How do you grip a helical surface where greasy leucine and isoleucine side chains sit among charged glutamates and lysines? A binder has to cover the hydrocarbon without stranding the charges. That was the problem posed by this site on a bacterial killer suppression protein.

The target sequence: MDIVFKSRKLEKLFLEEKALVRKWGPEQAEKIKLRLTQLIAAENLETLRTLPQMRAHELSGNRAGEISLDIKHPYRLLVKPDYENPPRKDDGGLDWRKITKIKILGVVDTHG

The starting binder, a nanobody: EVQLVESGGGLVQAGGSLRLSCVASGISFGDNIIAWYRQPPGNERDWVATILKELTSYADSVKGRFTVSRDNAKNTLYLQMNSLEPEDTATYYCWDGKSRIWGQGTLVTVSS

Predicted complex (target, then binder):
């Protein structure tokens, strides 16, 4: 998929290994690198369902429209479709097979 | 014409080493995500290793044995394969994440 980052600062953090390791430690950095590889290689958002360790799922409430991807517990990688009006199915849910562009939002703690 | 050309494959005994090369023409690798995949005989194509700028990532089955590297001046991707096993027998493909173009592949055969 085509990926962009929420900010230039986030892009630099994610793409510079020393910065990534300093921020998150070596184990988390390895998981984040793997998730970036998998996101870029995937043809669309539906492809992520074939990767069970990601546990990719839509969030609700104040994070509705965002998607959570597992990295090293308790942290998650957050993304969203990079569309003003994301493709949707007839039932109103996101059409993952049609989503080919995503924005990386950052890393969050599931306890926060 | 845009092409990726793999080379360096061949027959090697178990425990041996090979270095694969992938030379791009008609495009520049630059800072693109570039990957190695392999297709064992009669099987699907499996991810092996990825390089994105300075970030490298590996499939668990090859960690510690394989090293991916890039030479942007030569527009070339490398895969150093050490401690080869019969299970590493496959056609190895180079993939460019921006153009989404595949190479033609180079056959690696590891004999016991």
């Amino acid at each position: 998929m085509d990926i962009v980052f929420k900010s230039r600062k986030l892009e630099k953090l994610f793409l510079e290994e020393k910065a990534l390791v300093r921020k998150w430690g070596p184990e988390q950095a390895e998981k984040i690198k793997l998730r970036l590889t998998q996101l870029i290689a995937a043809e669309n958002l539906e492809t992520l369902r074939t990767l069970p360790q990601m546990r990719a799922h839509e969030l609700s409430g104040n994070r509705a429209g965002e998607i959570s991807l597992d990295i090293k517990h308790p942290y998650r990688l957050l993304v969203k479709p990079d569309y003003e009006n994301p493709p949707r199915k007839d039932d109103g849910g996101l059409d993952w097979r049609k989503i080919t562009k995503i924005k990386i939002l950052g890393v969050v703690d599931t306890h926060g | 014409e845009v092409q990726l050309v793999e080379s360096g494959g061949g027959l090697v005994q178990a425990g041996g080493s090979l270095r694969l090369s992938c030379v791009a023409s008609g495009i520049s690798f630059g800072d693109n995500i570039i990957a190695w995949y392999r297709q064992p005989p009669g099987n699907e194509r499996d991810w092996v290793a990825t390089i994105l700028k300075e970030l490298t990532s590996y499939a668990d089955s090859v960690k510690g044995r394989f090293t991916v590297s890039r030479d942007n001046a030569k527009n070339t991707l490398y895969l150093q394969m050490n401690s080869l096993e019969p299970e590493d027998t496959a056609t190895y493909y180079c993939w460019d994440g921006k153009s989404r173009i595949w190479g033609q592949g180079t056959l690696v055969t590891v004999s016991s």

All structures and changes in binding were computed, and none was checked by measurement. Numbering runs sequentially along each chain. Mutated residues always belong to the binder, and the partners they touch to the target.

## Mutant 1

We begin with Ile33 to Ala in CDR1, and Thr50 to Ser and Ser57 to Phe in CDR2. Ile33 rested on the target's Ile40, Thr50 on Thr37, and Ser57 grazed Leu34 and Thr37. Predicted binding dropped. No reliable pose emerged, so explanations are tentative, but trimming two side chains may have cost packing.

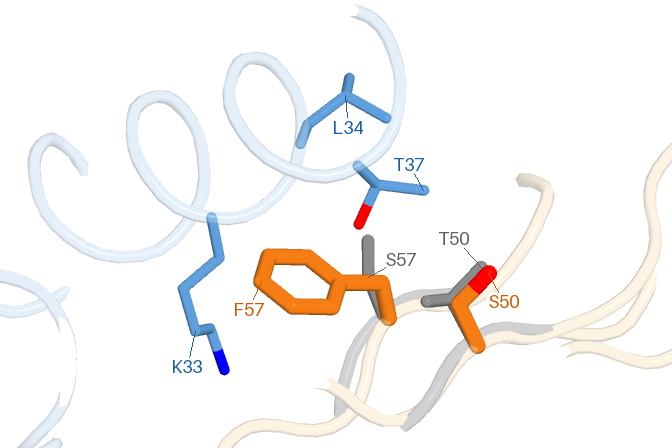
Ser57 to Phe and Thr50 to Ser, overlaid on the earlier pose near Lys33, Leu34 and Thr37, with old side chains gray, new ones orange and target residues blue. The close-ups each come from a single predicted structure, whose polar contacts are dashed; the text counts only contacts that most of the models share.

## Mutant 2

Next came Leu55 to Asn and, in CDR3, Trp95 to Tyr. Leu55 lay against the target's Leu15, Glu17 and Lys33, and Trp95 against Ala41. The mutant showed a computed loss in affinity. Its placement was uncertain; both replacements offered less nonpolar surface.

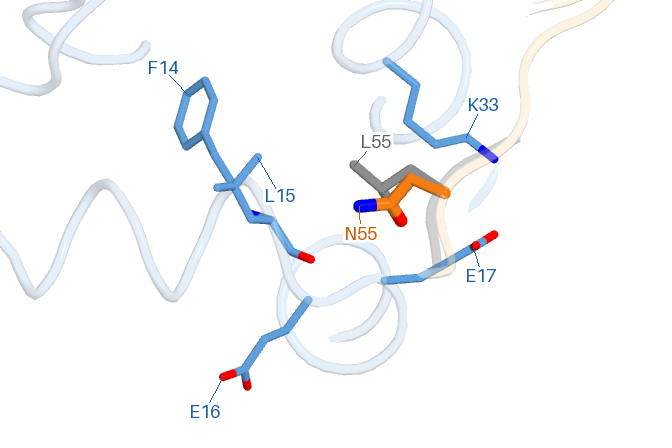
Leu55 to Asn, overlaid on the earlier pose near Leu15, Glu17 and Lys33.

## Mutant 3

Leu52 to Pro and Leu55 to Ile altered two CDR2 residues touching the target's Leu15. Together they strongly disfavored modelled binding. With no dependable pose, we can only suspect that proline and a beta-branched side chain strained the loop.

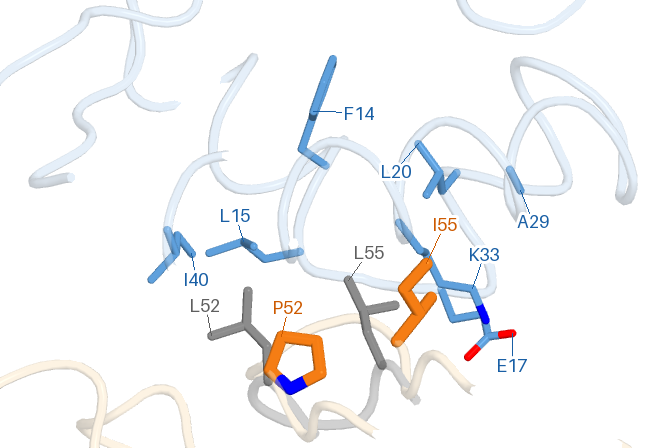
Leu55 to Ile and Leu52 to Pro, overlaid on the earlier pose near Leu15, Lys33 and Ile40.

## Mutant 4

This mutant combined Thr50 to His, Lys53 to Tyr and Arg100 to Tyr. Thr50 met the target's Thr37, Lys53 met Leu15, and Arg100, in CDR3, hydrogen-bonded to the Ile40 backbone. Relative to the running best, predicted binding was impaired. The pose was unresolved, though tyrosine may have missed arginine's hydrogen bond.

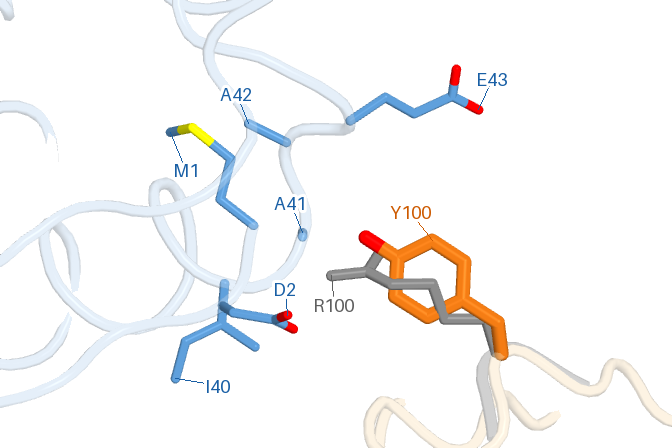
Arg100 to Tyr, overlaid on the earlier pose near Ile40 and Ala41.

## Mutant 5

Now take Ile33 to Asn, Leu55 to Ala and Ser57 to Gly, at positions touching the target's Ile40, Leu15 and, faintly, Thr37, respectively. Binding fell, per the model. No trustworthy pose appeared; perhaps too much hydrocarbon had gone.

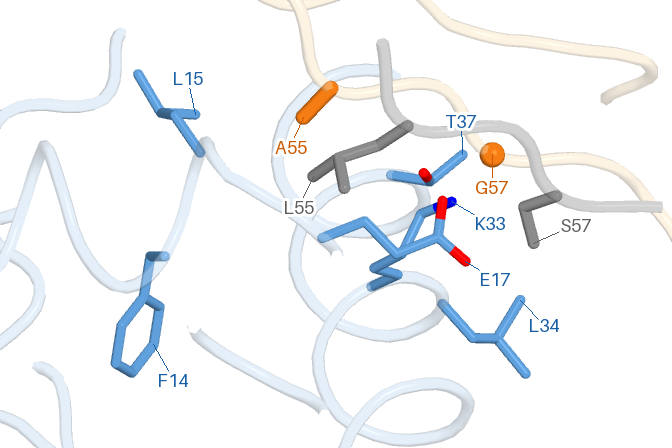
Leu55 to Ala and Ser57 to Gly, near Leu15, Lys33 and Thr37.

## Mutant 6

Lys53 to Ile and Leu55 to Asn changed two neighbors of the target's Leu15, while Arg100 to Ser changed the Ile40 backbone's partner. The prediction was a large loss in affinity. The geometry stayed unclear, but serine was probably too short to replace arginine.

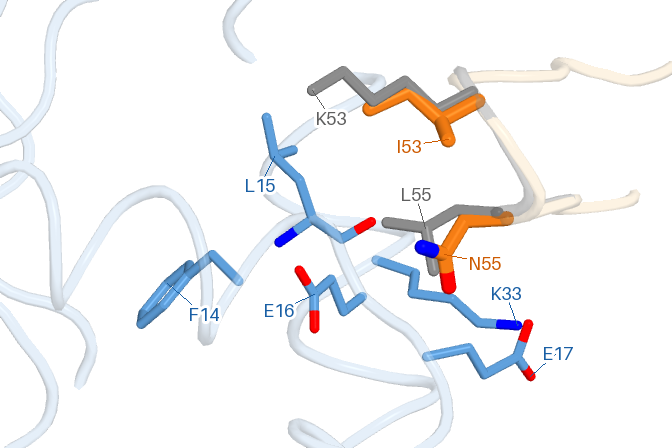
Leu55 to Asn and Lys53 to Ile, overlaid on the earlier pose near Leu15, Glu16 and Glu17.

## Mutant 7

Here were Leu52 to Tyr, beside the target's Leu15, and Thr56 to Lys, where the binder's backbone hydrogen-bonded to Lys33. The pair disfavored computed binding. No convincing pose formed; the new lysine might have been repelled by Lys33.

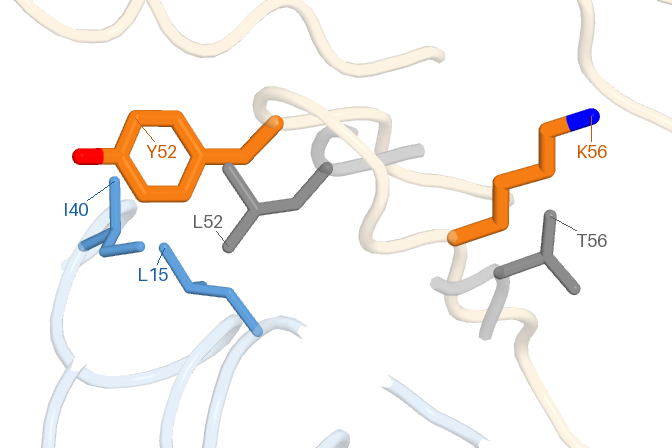
Leu52 to Tyr and Thr56 to Lys, with Leu15 and Ile40.

## Mutant 8

Ile33 to Thr, Thr50 to Leu and Lys53 to Trp replaced residues resting on the target's Ile40, Thr37 and Leu15, respectively. Carrying these, the binder was predicted to be severely impaired. Its position was undetermined, leaving crowding by the larger side chains a guess.

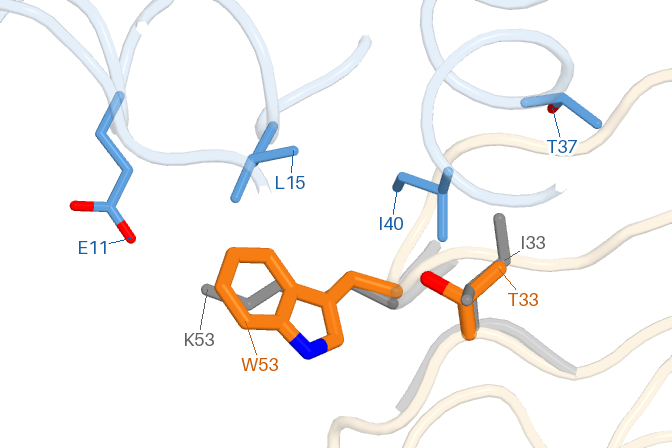
Lys53 to Trp and Ile33 to Thr, overlaid on the earlier pose near Glu11, Leu15 and Ile40.

## Mutant 9

Thr50 to Ile, Leu55 to Phe and Arg100 to Lys involved the contacts with the target's Thr37, Leu15 and Ile40 backbone. Modelled binding dropped. No firm pose was found, but preserving charge or greasiness apparently did not preserve fit.

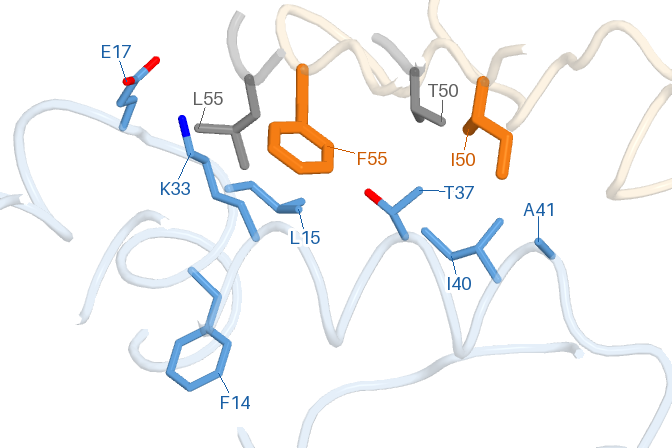
Leu55 to Phe and Thr50 to Ile, near Leu15, Lys33 and Thr37.

## Mutant 10

Consider Ile33 to Val, Glu54 to Leu and Ser57 to Asp. Ile33 covered the target's Ile40, Glu54 had no steady partner, and Ser57 brushed Leu34 and Thr37. The result was a predicted loss in affinity. The pose was doubtful; aspartate may have been uncomfortable beside Leu34.

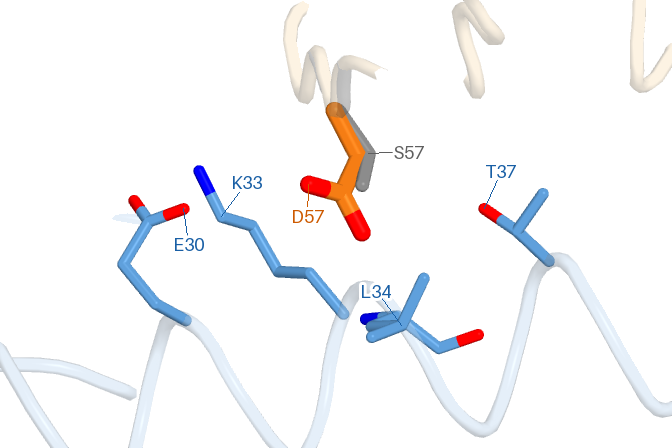
Ser57 to Asp, overlaid on the earlier pose near Glu30, Leu34 and Thr37.

## Mutant 11

Leu52 to Met and Lys53 to Arg again changed two residues lying on the target's Leu15. They favored predicted binding, and this became the running best. Both kept Leu15, while Met52 also reached Leu36 and Ile40, and Arg53 formed a salt bridge with Glu11. Either gain could have helped. The binder's Glu54, however, now sat near the target's like-charged Glu16.

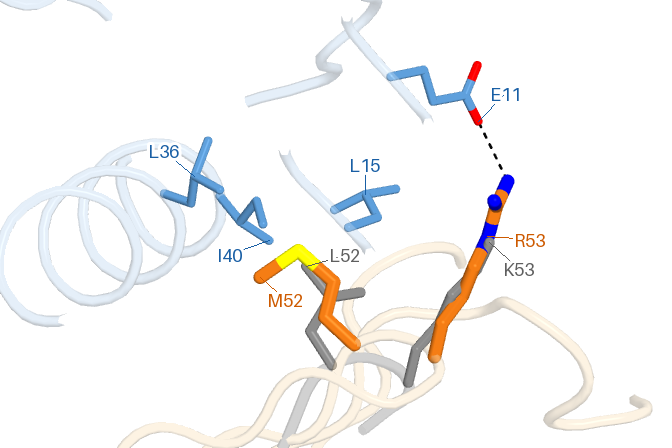
Leu52 to Met and Lys53 to Arg, with Glu11, Leu15, Leu36 and Ile40.

## Mutant 12

Onto that design went Ile33 to Pro, Met52 to Tyr and Glu54 to Phe. Ile33 touched the target's Ile40, Met52 spanned Leu15, Leu36 and Ile40, and Glu54 faced Glu16. Computed binding was greatly improved, giving a new running best.

Pro33 kept Ile40, and Tyr52 kept Leu15 and Ile40, although the framework's Trp47 left the target's Leu34. Phe54 and Leu55 both made backbone-to-backbone hydrogen bonds with Leu15. Relieved repulsion and backbone pairing plausibly helped, though no mutation was isolated. Notice that Tyr52 had also appeared in mutant 7, in different company.

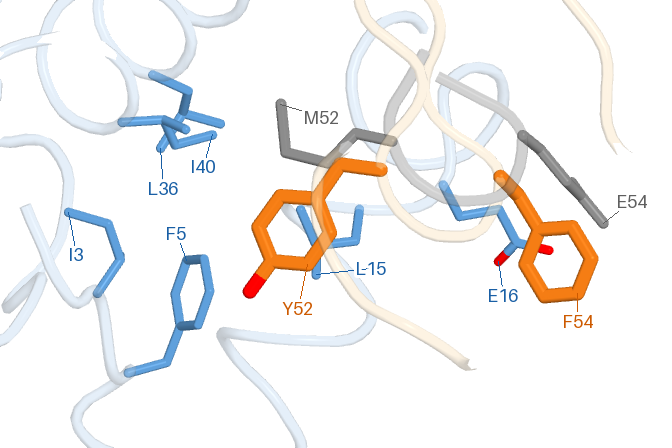
Met52 to Tyr and Glu54 to Phe, with Leu15, Glu16 and Ile40.

## Mutant 13

Next were Phe29 to Leu, Leu55 to Met and Thr56 to Ile. Phe29, in CDR1, lacked a steady partner; Leu55 touched the target's Leu15, Glu17 and Lys33; Thr56 bonded to Lys33. Binding fell sharply, per the model, with no credible pose. Replacing Thr56 or Phe29 may have unsettled the loops.

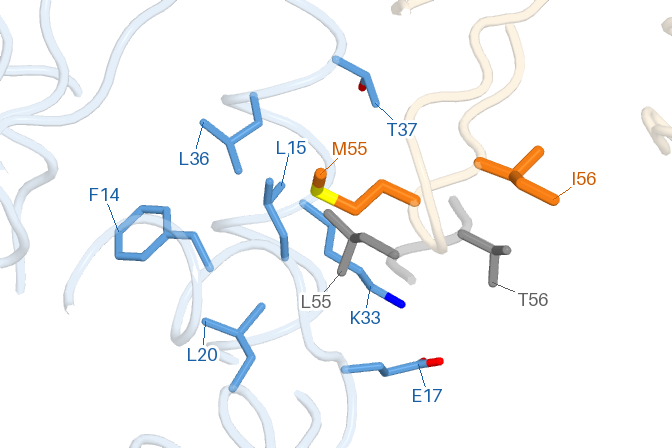
Leu55 to Met and Thr56 to Ile, near Leu15, Lys33 and Leu36.

## Mutant 14

Leu55 to Met returned with Ser57 to Gly and, in CDR3, Gly97 to Ala. Leu55 held its Leu15, Glu17 and Lys33 contacts, Ser57 now leaned on the target's Lys33, and Gly97 skimmed Ile40. Predicted affinity was essentially unchanged, so the running best stayed.

The pose shifted. Met55 met Lys33 and Leu36, and the binder's Tyr37 bonded to the Ala41 backbone, but the Glu11 salt bridge and some Leu15 contacts disappeared. Gains and losses seemingly cancelled.

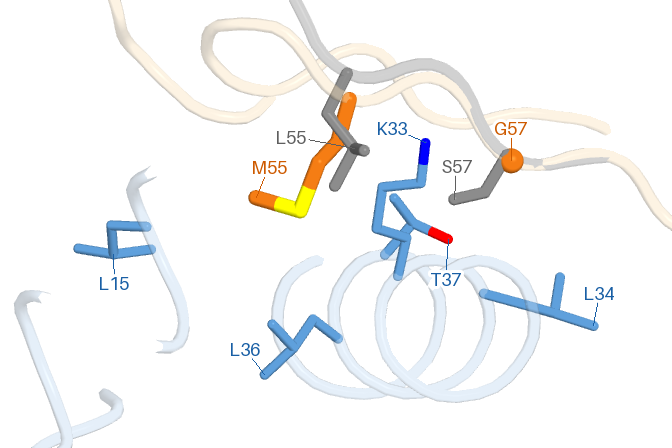
Leu55 to Met and Ser57 to Gly near Leu15, Lys33 and Leu36, with the old binder overlaid on the new pose.

## Mutant 15

Ile34 to Met, at a CDR1 position without steady target contact, joined Ser57 to Gly and Gly97 to Ala, beside the target's Lys33 and Ile40, respectively. The combination strongly disfavored modelled binding. Met34 found no partner, and Gly57 and Ala97 made only glancing contacts. The framework gained contacts with Ala41, but both backbone bonds to Leu15 vanished, a likely cost.

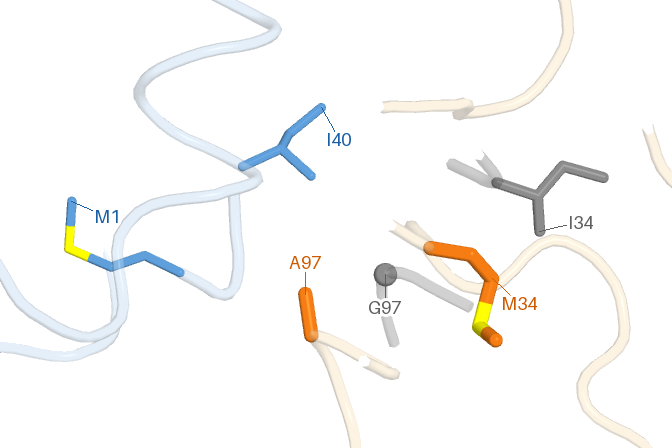
Gly97 to Ala and Ile34 to Met, with the target's Met1 and Ile40.

## Mutant 16

This mutant carried Ile34 to Met, Phe54 to Tyr and Leu55 to Met. Ile34 had no steady partner, Phe54 and Leu55 paired with the target's Leu15 backbone, and Leu55 also touched Glu17 and Lys33. Predicted binding improved, making this the running best.

Both backbone bonds survived. Tyr54 settled against Glu16, Met55 traded Glu17 for Leu36, and Thr50 regained Thr37, while Met34 stayed off the interface. The added packing probably helped, though Met55's mixed history suggests that context mattered.

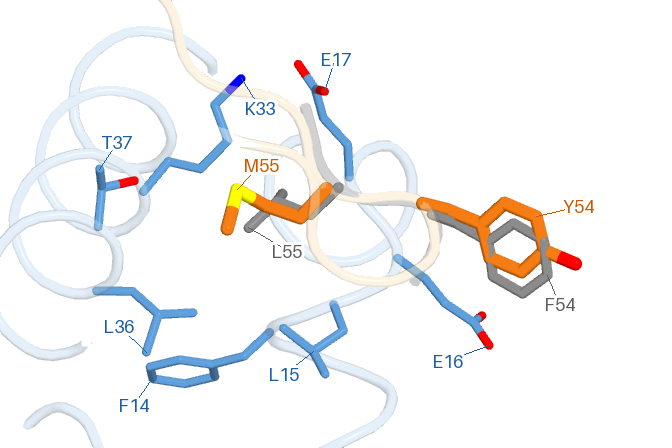
Leu55 to Met and Phe54 to Tyr, with Leu15, Glu16, Lys33 and Leu36.

## What the target wanted

Mutant 16 was best overall, with a confidently modelled interface and far better predicted binding than the start.

Its sequence: EVQLVESGGGLVQAGGSLRLSCVASGISFGDNPMAWYRQPPGNERDWVATIYRYMTSYADSVKGRFTVSRDNAKNTLYLQMNSLEPEDTATYYCWDGKSRIWGQGTLVTVSS

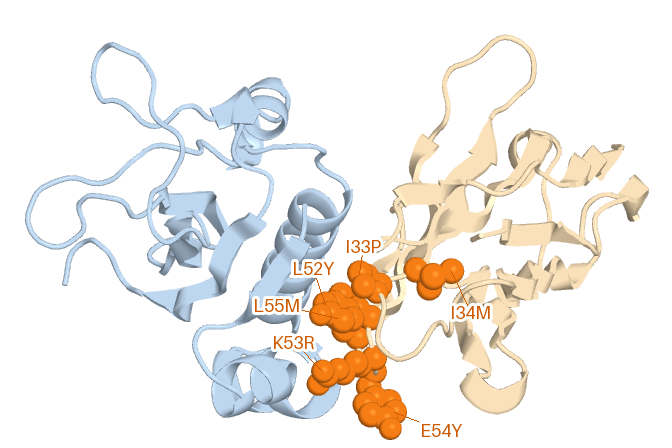
The final complex, with the target pale blue, the binder pale orange and side chains differing from the start as orange spheres.

The predictions favored a CDR2 built around the target's Leu15: tyrosine at binder position 52 spanning Leu15 and Ile40, arginine at 53 pairing with Glu11, an uncharged aromatic at 54, and leucine or methionine at 55, with the last two positions bonding to Leu15's backbone.

Around that core, they favored compact, nonpolar Pro33 on the target's Ile40, small Thr50 on Thr37, Thr56 bonding to Lys33, and Trp95 and Arg100 engaging Ile40 and Ala41. In the framework, Trp47 covered the target's Leu34 and Thr37, and Lys63 paired with Glu30.

They argued against an acid facing Glu16, small or polar residues at binder position 55, and replacing Thr50, Thr56 or Arg100. Because mutations always came in groups, those warnings rest on combinations rather than single changes.